# Substitutions in a nanobody against a Gluconobacter regulator

The target was a helix-turn-helix transcriptional regulator from Gluconobacter.

Target sequence: MGEALEQLLTAQEVADKLRTTPSNLYRKIKAGKFPAPIQLSIRCVRWRESDVVEWLNNLPTSVPSEADLELA

Starting nanobody, numbered sequentially along the chain: QVQLVESGGGLVQPGGSLRLSCAASGFSIAFYWMTWVRQAPGKGPEWIADIFTDGMIFRDDSTKGRFTISRDNAKNTLYLQMTSLKPEDTALYYCTAERYGGGGLRPSEKYRGPGTQVTVSS

Co-folded model of the target and the binder:
């Protein structure tokens, strides 16, 4: 596989992939429970897909706690 | 240097209105997550509303019908419009500014103003 540009995701795209809403996503970021976006310019923010994937890989893989279930 | 200064507080009767301002200097609020917080005597801080760098706004449900956050990037100022004020709204109101690095779980910069007192009493 060749190297491709890092996919950059909007808040809605991230929320869709995680089956949640943008408002819940921002609430989790403020709580330190989801990675913050990069700012491409004034009023333009995106998430690197790799940052989201890394966050998923670092979630506990054991029985979910009540806090983990609140992501949905 | 970096400074946030709130104003517009004061004594107001129940049912009244106030517009709070948070003037920033030393940085552009356009790049910061801006927040209004209040703290009543003997209580912990209570979040009111956020406005994010992409323009997204969140408001606490208990006040969202009465309190509105906005900002004017040209004036580098954050606002809180408060209406239908109640005695339980009596508190010190302050703003915060946070900046995050991409992928970060904590802000890389965080600033807080000294606050402006709002007192709702007959």
């Amino acid at each position: 596989m060749g190297e491709a540009l890092e996919q950059l995701l909007t808040a809605q795209e991230v929320a869709d992939k995680l089956r949640t809403t943008p408002s819940n996503l921002y609430r989790k970021i403020k709580a330190g429970k989801f990675p913050a976006p990069i700012q491409l310019s004034i009023r333009c923010v995106r998430w690197r897909e790799s940052d989201v994937v890394e966050w998923l890989n670092n979630l506990p893989t054991s029985v979910p706690s009540e806090a983990d279930l609140e992501l949905a | 240097q970096v400074q946030l200064v709130e104003s517009g507080g004061g004594l107001v009767q129940p049912g009244g209105s106030l517009r709070l301002s948070c003037a920033a200097s030393g940085f552009s609020i356009a790049f910061y997550w801006m927040t209004w917080v209040r703290q009543a005597p003997g209580k912990g801080p209570e979040w009111i509303a956020d406005i994010f760098t992409d323009g997204m706004i969140f408001r606490d449900d208990s006040t969202k019908g009465r309190f509105t956050i906005s900002r004017d990037n040209a004036k580098n100022t954050l606002y809180l419009q408060m209406t239908s004020l109640k005695p339980e709204d009596t508190a010190l109101y302050y703003c915060t500014a946070e900046r995050y690095g991409g992928g970060g779980l904590r802000p890389s910069e965080k600033y807080r103003g000294p606050g402006t007192q709002v007192t709702v009493s007959s």

All structures and binding outcomes here were predicted by computation, and none was measured experimentally.

## Round 1: E98D

In the binder's CDR3, E98 formed a salt bridge with target K30. Shortening it to aspartate was predicted to be harmless, though no gain, so the starting sequence remained the working design. D98 made no lasting contact, while binder D50, already paired with K30, now also packed against it. That second acid may have cushioned the loss.

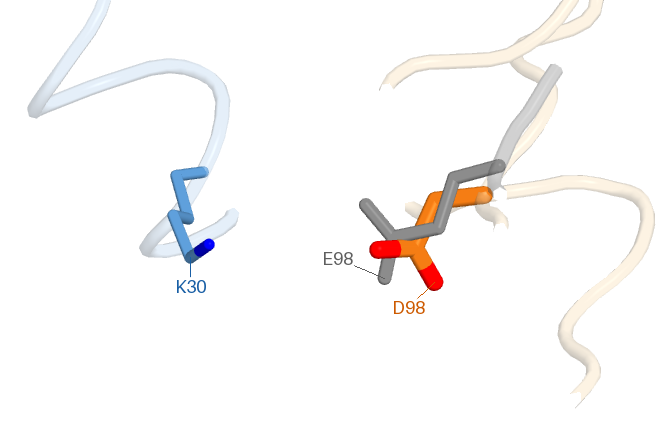
E98D beside target K30, with the old side chain in gray, the new one in orange and the target in blue. Only one of the repeated predictions is pictured each time, with dashes for its possible hydrogen bonds; the discussion ignores those that don't recur across predictions.

## Round 2: T35W/F52I

Binder T35 in CDR1 hydrogen-bonded to target K30, and F52 in CDR2 lay against target Y26 and K30. Together the substitutions were predicted to be severely harmful, and the binder could not be placed reliably. A bulky tryptophan may have crowded the site, or isoleucine may have covered it less well than a ring.

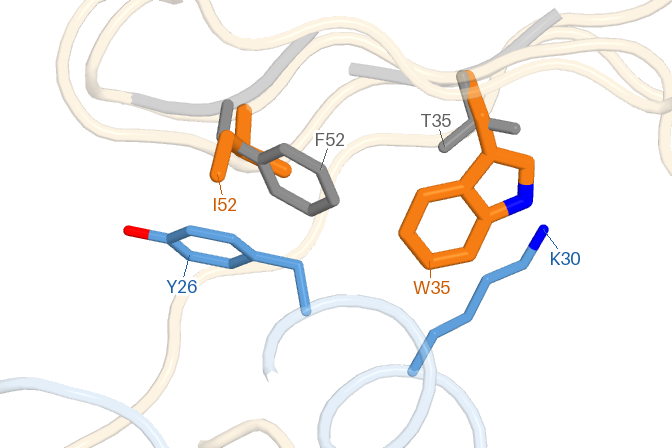
T35W/F52I with target Y26 and K30.

## Round 3: F31D/G101P

F31 in the binder's CDR1 rested on target I42, while G101 in CDR3 grazed target A36 and P37. The pair was predicted to be harmful. No dependable binding geometry emerged, so either a charge beside the hydrophobic I42 or a stiffened CDR3 could have been responsible.

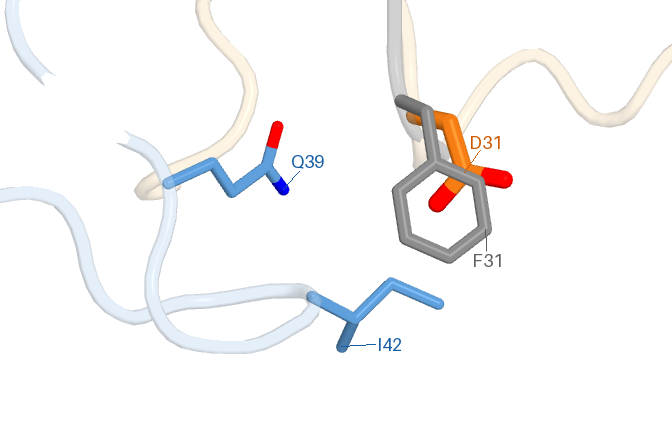
F31D with target Q39 and I42.

## Round 4: G102D

Binder G102 brushed target A36, P37, I38, R48 and D51. Aspartate here was predicted to be harmful, and the arrangement of the complex became uncertain. Although R48 offered an opposite charge, repulsion from D51 or a lack of room may have mattered more.

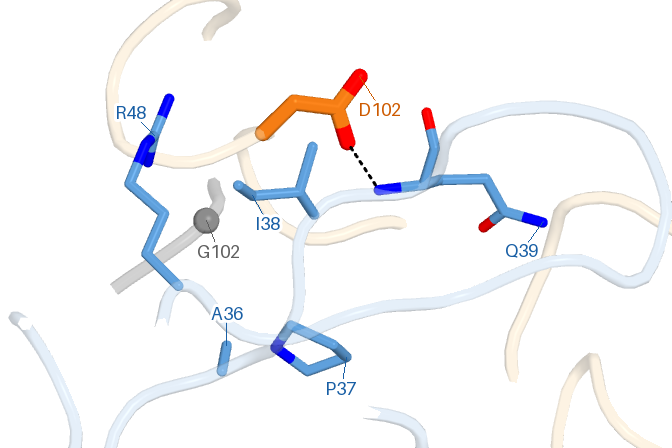
G102D with target A36, P37, I38, Q39 and R48.

## Round 5: L105Y

In CDR3, binder L105 sat against F34 and P35 in a target loop. Tyrosine was predicted to be helpful, and L105Y entered the working design. Y105 kept those contacts and also reached target K33 and W55, suggesting that a broad ring covered this largely hydrophobic patch better than leucine. Elsewhere, binder T53 gained a backbone-to-backbone hydrogen bond with target R43.

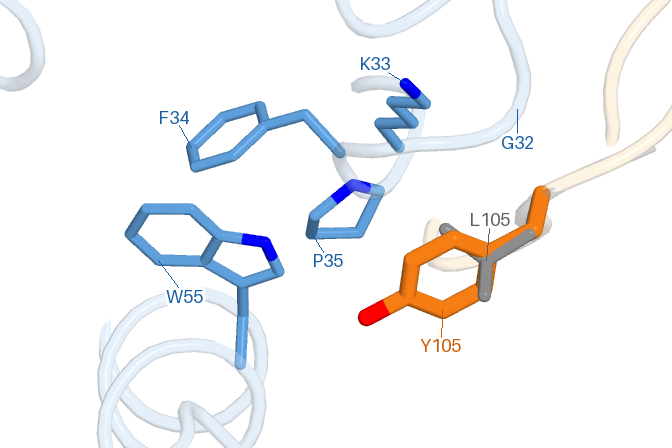
L105Y with target G32, K33, F34, P35 and W55.

## Round 6: G103F

The backbone of binder G103 hydrogen-bonded to that of target A36. Phenylalanine was predicted to be very harmful, leaving no trustworthy model of the complex. Glycine permits close approach and unusual backbone angles, and a large side chain probably interfered with one or both.

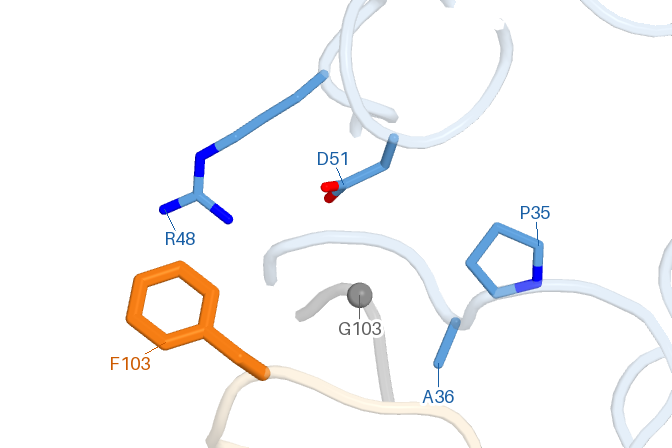
G103F laid onto the working design's pose, with target P35, A36, R48 and D51.

## Round 7: M56L

M56 in the binder's CDR2 leaned on target Y26. The swap to leucine was predicted to be harmless but offered no advantage, so methionine stayed. L56 touched the same tyrosine, suggesting that either hydrophobic side chain could fill the role.

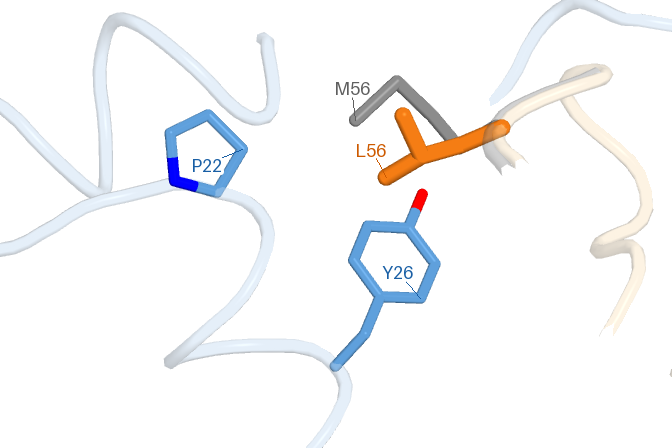
M56L with target P22 and Y26.

## Round 8: F31S/Y100F

Binder F31 contacted target I42, and binder Y100 lay against target I29 and A36. This combination was predicted to be harmful. F100 kept the tyrosine's partners, but S31 had no stable contact, and binder T53 lost its backbone bond to target R43. Uncovering I42 or removing the tyrosine hydroxyl might explain the result, and this round could not separate them.

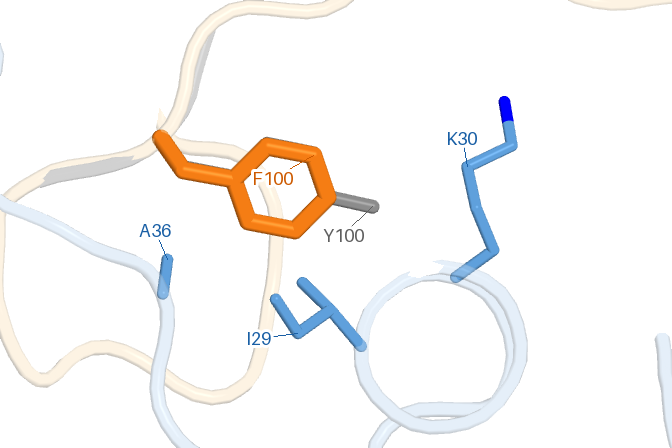
Y100F with target I29, K30 and A36.

## Round 9: G101M

Binder G101 only skimmed target A36 and P37. Adding a methionine side chain was predicted to be neutral, and the working design kept glycine. M101 remained just as marginal to the interface, which may be why its bulk made little difference.

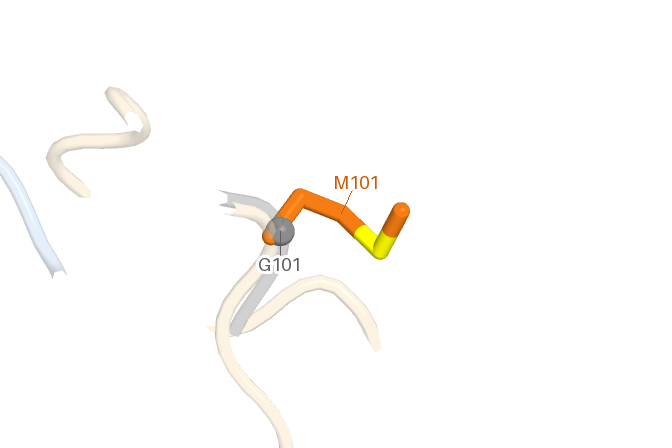
G101M, with no target residue close enough to be drawn.

## Round 10: Y105P

Binder Y105 spanned target K33, F34, P35 and W55. Replacing it with proline was predicted to be severely harmful, and no reliable placement was found. Proline probably gave up much of the aromatic packing while also constraining the backbone next to the binder's hydrogen-bonded G103 and G104.

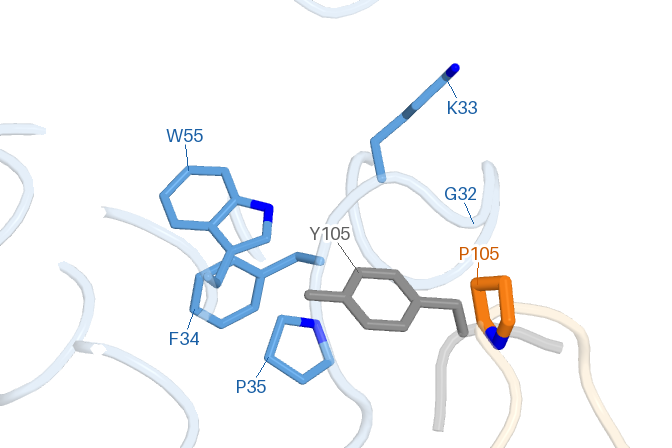
Y105P with target G32, K33, F34, P35 and W55.

## Round 11: Y100F

Binder Y100, in contact with target I29 and A36, was now changed to phenylalanine alone. The substitution was predicted to be harmful. F100 held A36 but lost I29, while binder D54 gained packing against target Y26. Since F100 had retained I29 in round 8, that loss was an uncertain explanation. The hydroxyl seemed to matter, although the contacts did not show why.

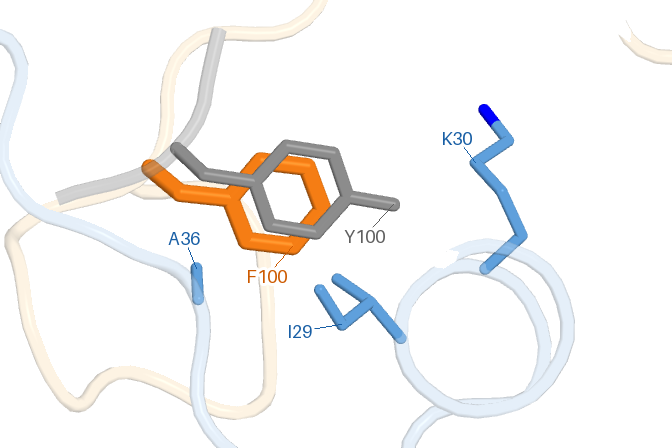
Y100F alongside target I29, K30 and A36.

## Round 12: E98P

Binder E98, the salt-bridge partner of target K30, was next replaced by proline. This was predicted to be very harmful, and the binder's position became unclear. Aspartate had lost the same bridge without penalty, so the likelier causes were a distorted CDR3 backbone or complete removal of the negative charge.

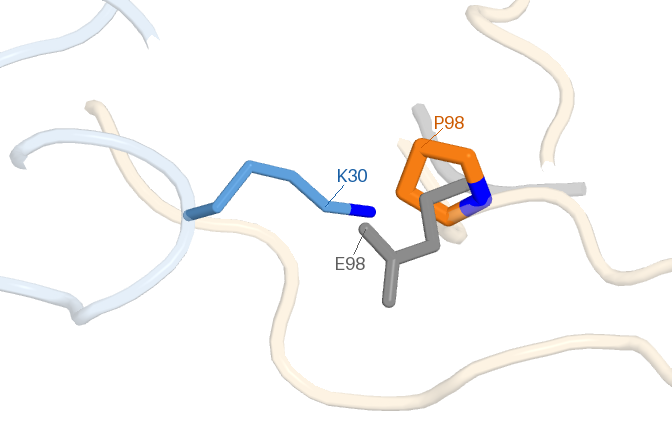
E98P laid onto the working design's pose, with target K30.

## Round 13: W33F/G103Y

W33 in the binder's CDR1 covered Y26, I29 and K30 on a target helix, and binder G103 bonded to the backbone of target A36. The pair was predicted to be severely harmful and yielded no credible complex. Round 6 suggested that a ring at position 103 could suffice to cause this, leaving the effect of W33F unknown.

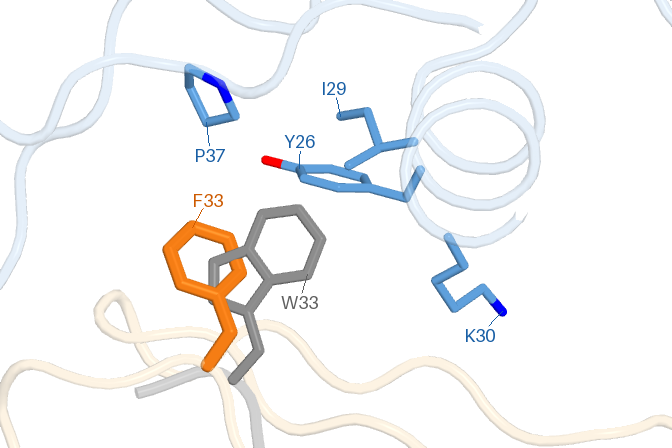
W33F with target Y26, I29, K30 and P37.

## Round 14: Y100V

Valine replaced binder Y100, whose ring lay against target I29 and A36. The predicted effect was very harmful. V100 touched only A36, and the backbone bond between binder T53 and target R43 disappeared. The penalty exceeded that for phenylalanine, suggesting that the ring contributed as well as the hydroxyl.

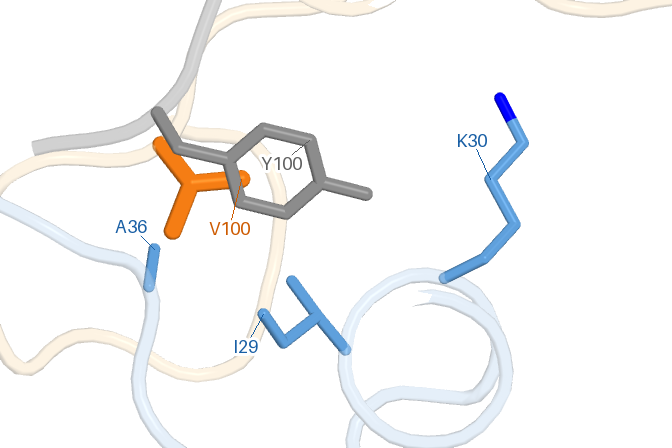
Y100V with target I29, K30 and A36.

## Round 15: T53E

In CDR2, binder T53 packed against and hydrogen-bonded to target Q39, besides its backbone bond to target R43. Glutamate was predicted to be severely harmful, with no well-defined binding mode. A long, charged side chain probably fitted poorly where the compact threonine had met the target strand.

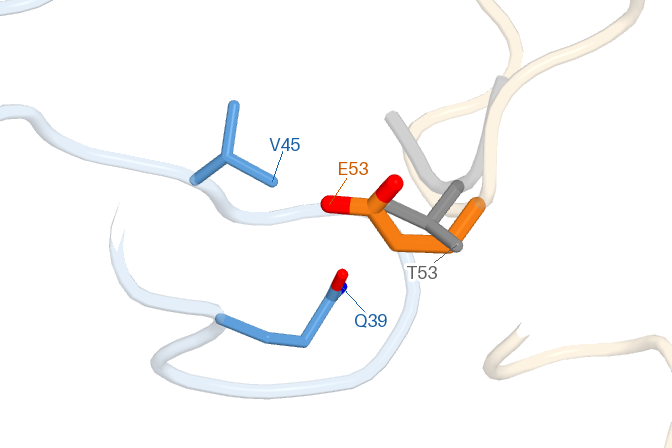
T53E laid onto the working design's pose, with target Q39 and V45.

## Round 16: G101M/S108V

Binder G101 lay at the fringe of target A36 and P37, and S108, also in CDR3, had no consistent target contact. The pair was predicted to be helpful, and both substitutions joined L105Y in the working design. M101 still only grazed the target and V108 did not engage it, so the contacts did not explain the gain. G101M alone had been neutral, which pointed to S108V or the combination, perhaps acting through loop shape.

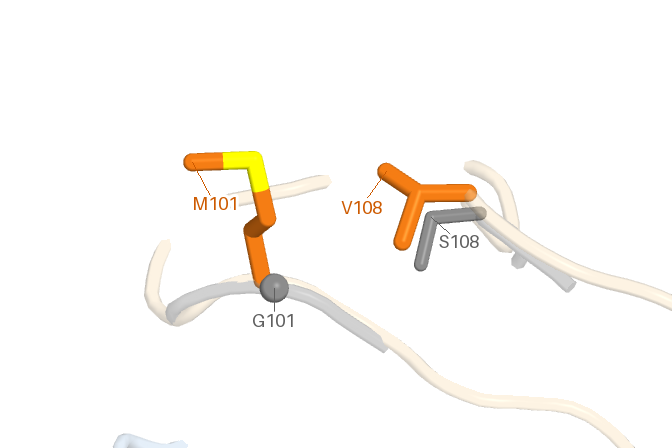
G101M/S108V, with no target residue near enough to be drawn.

## Round 17: F58L

F58 in the binder's CDR2 had touched target S23 and Y26 at the start but had no persistent contact in the working design. Leucine was predicted to be helpful and was kept. L58 nestled against target S23, Y26 and R27, although binder F31 lost packing with target Q39 and binder T53 lost its backbone bond to target R43. The smaller, branched side chain may have fitted the helix surface well enough to outweigh those losses.

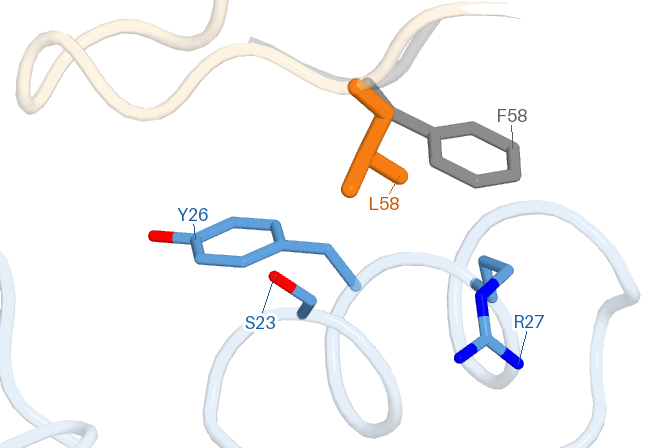
F58L with target S23, Y26 and R27.

## What the predictions favored

The best design overall carried F58L/G101M/L105Y/S108V. It ranked far above the start in predicted binding, and its interface was modelled with moderate confidence.

Final sequence: QVQLVESGGGLVQPGGSLRLSCAASGFSIAFYWMTWVRQAPGKGPEWIADIFTDGMILRDDSTKGRFTISRDNAKNTLYLQMTSLKPEDTALYYCTAERYMGGGYRPVEKYRGPGTQVTVSS

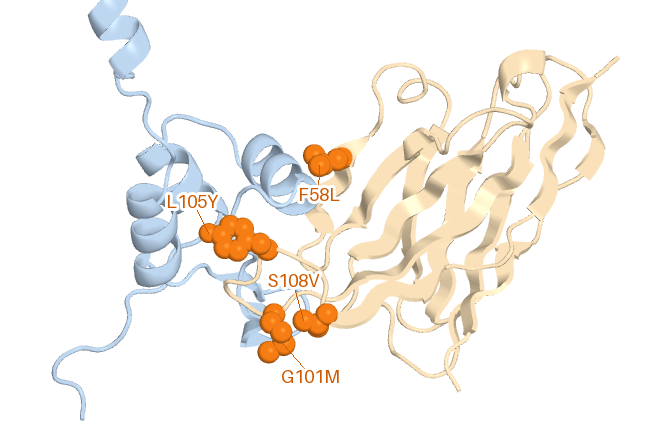
The whole final complex, with the target in pale blue, the binder in pale orange and the side chains that differ from the start as orange spheres.

Against the target helix bearing Y26, I29 and K30, the predictions favored aromatic and aliphatic cover from binder W33, F52, M56, L58 and Y100. Position 56 accepted methionine or leucine, 58 preferred leucine to phenylalanine, and 100 preferred tyrosine to phenylalanine and especially to valine. Binder D50 and E98 paired with target K30, though the E98 bridge appeared dispensable, and binder D54 hydrogen-bonded to target Y26.

Along the target loop from K33 to A36, the favored binder had tyrosine at 105 and glycines at 103 and 104 making backbone hydrogen bonds. The binder's small, polar T53 suited target Q39, and its F31 covered target I42. F31, W33 and F52 were changed only in pairs, so their individual importance remained an inference.

The predictions argued against proline at binder positions 98 and 105, acids at 53 and 102, and an aromatic ring at 103. They favored well-fitted hydrophobic side chains over the target's helix and loop, negative charge beside its K30, and glycine where the two backbones met.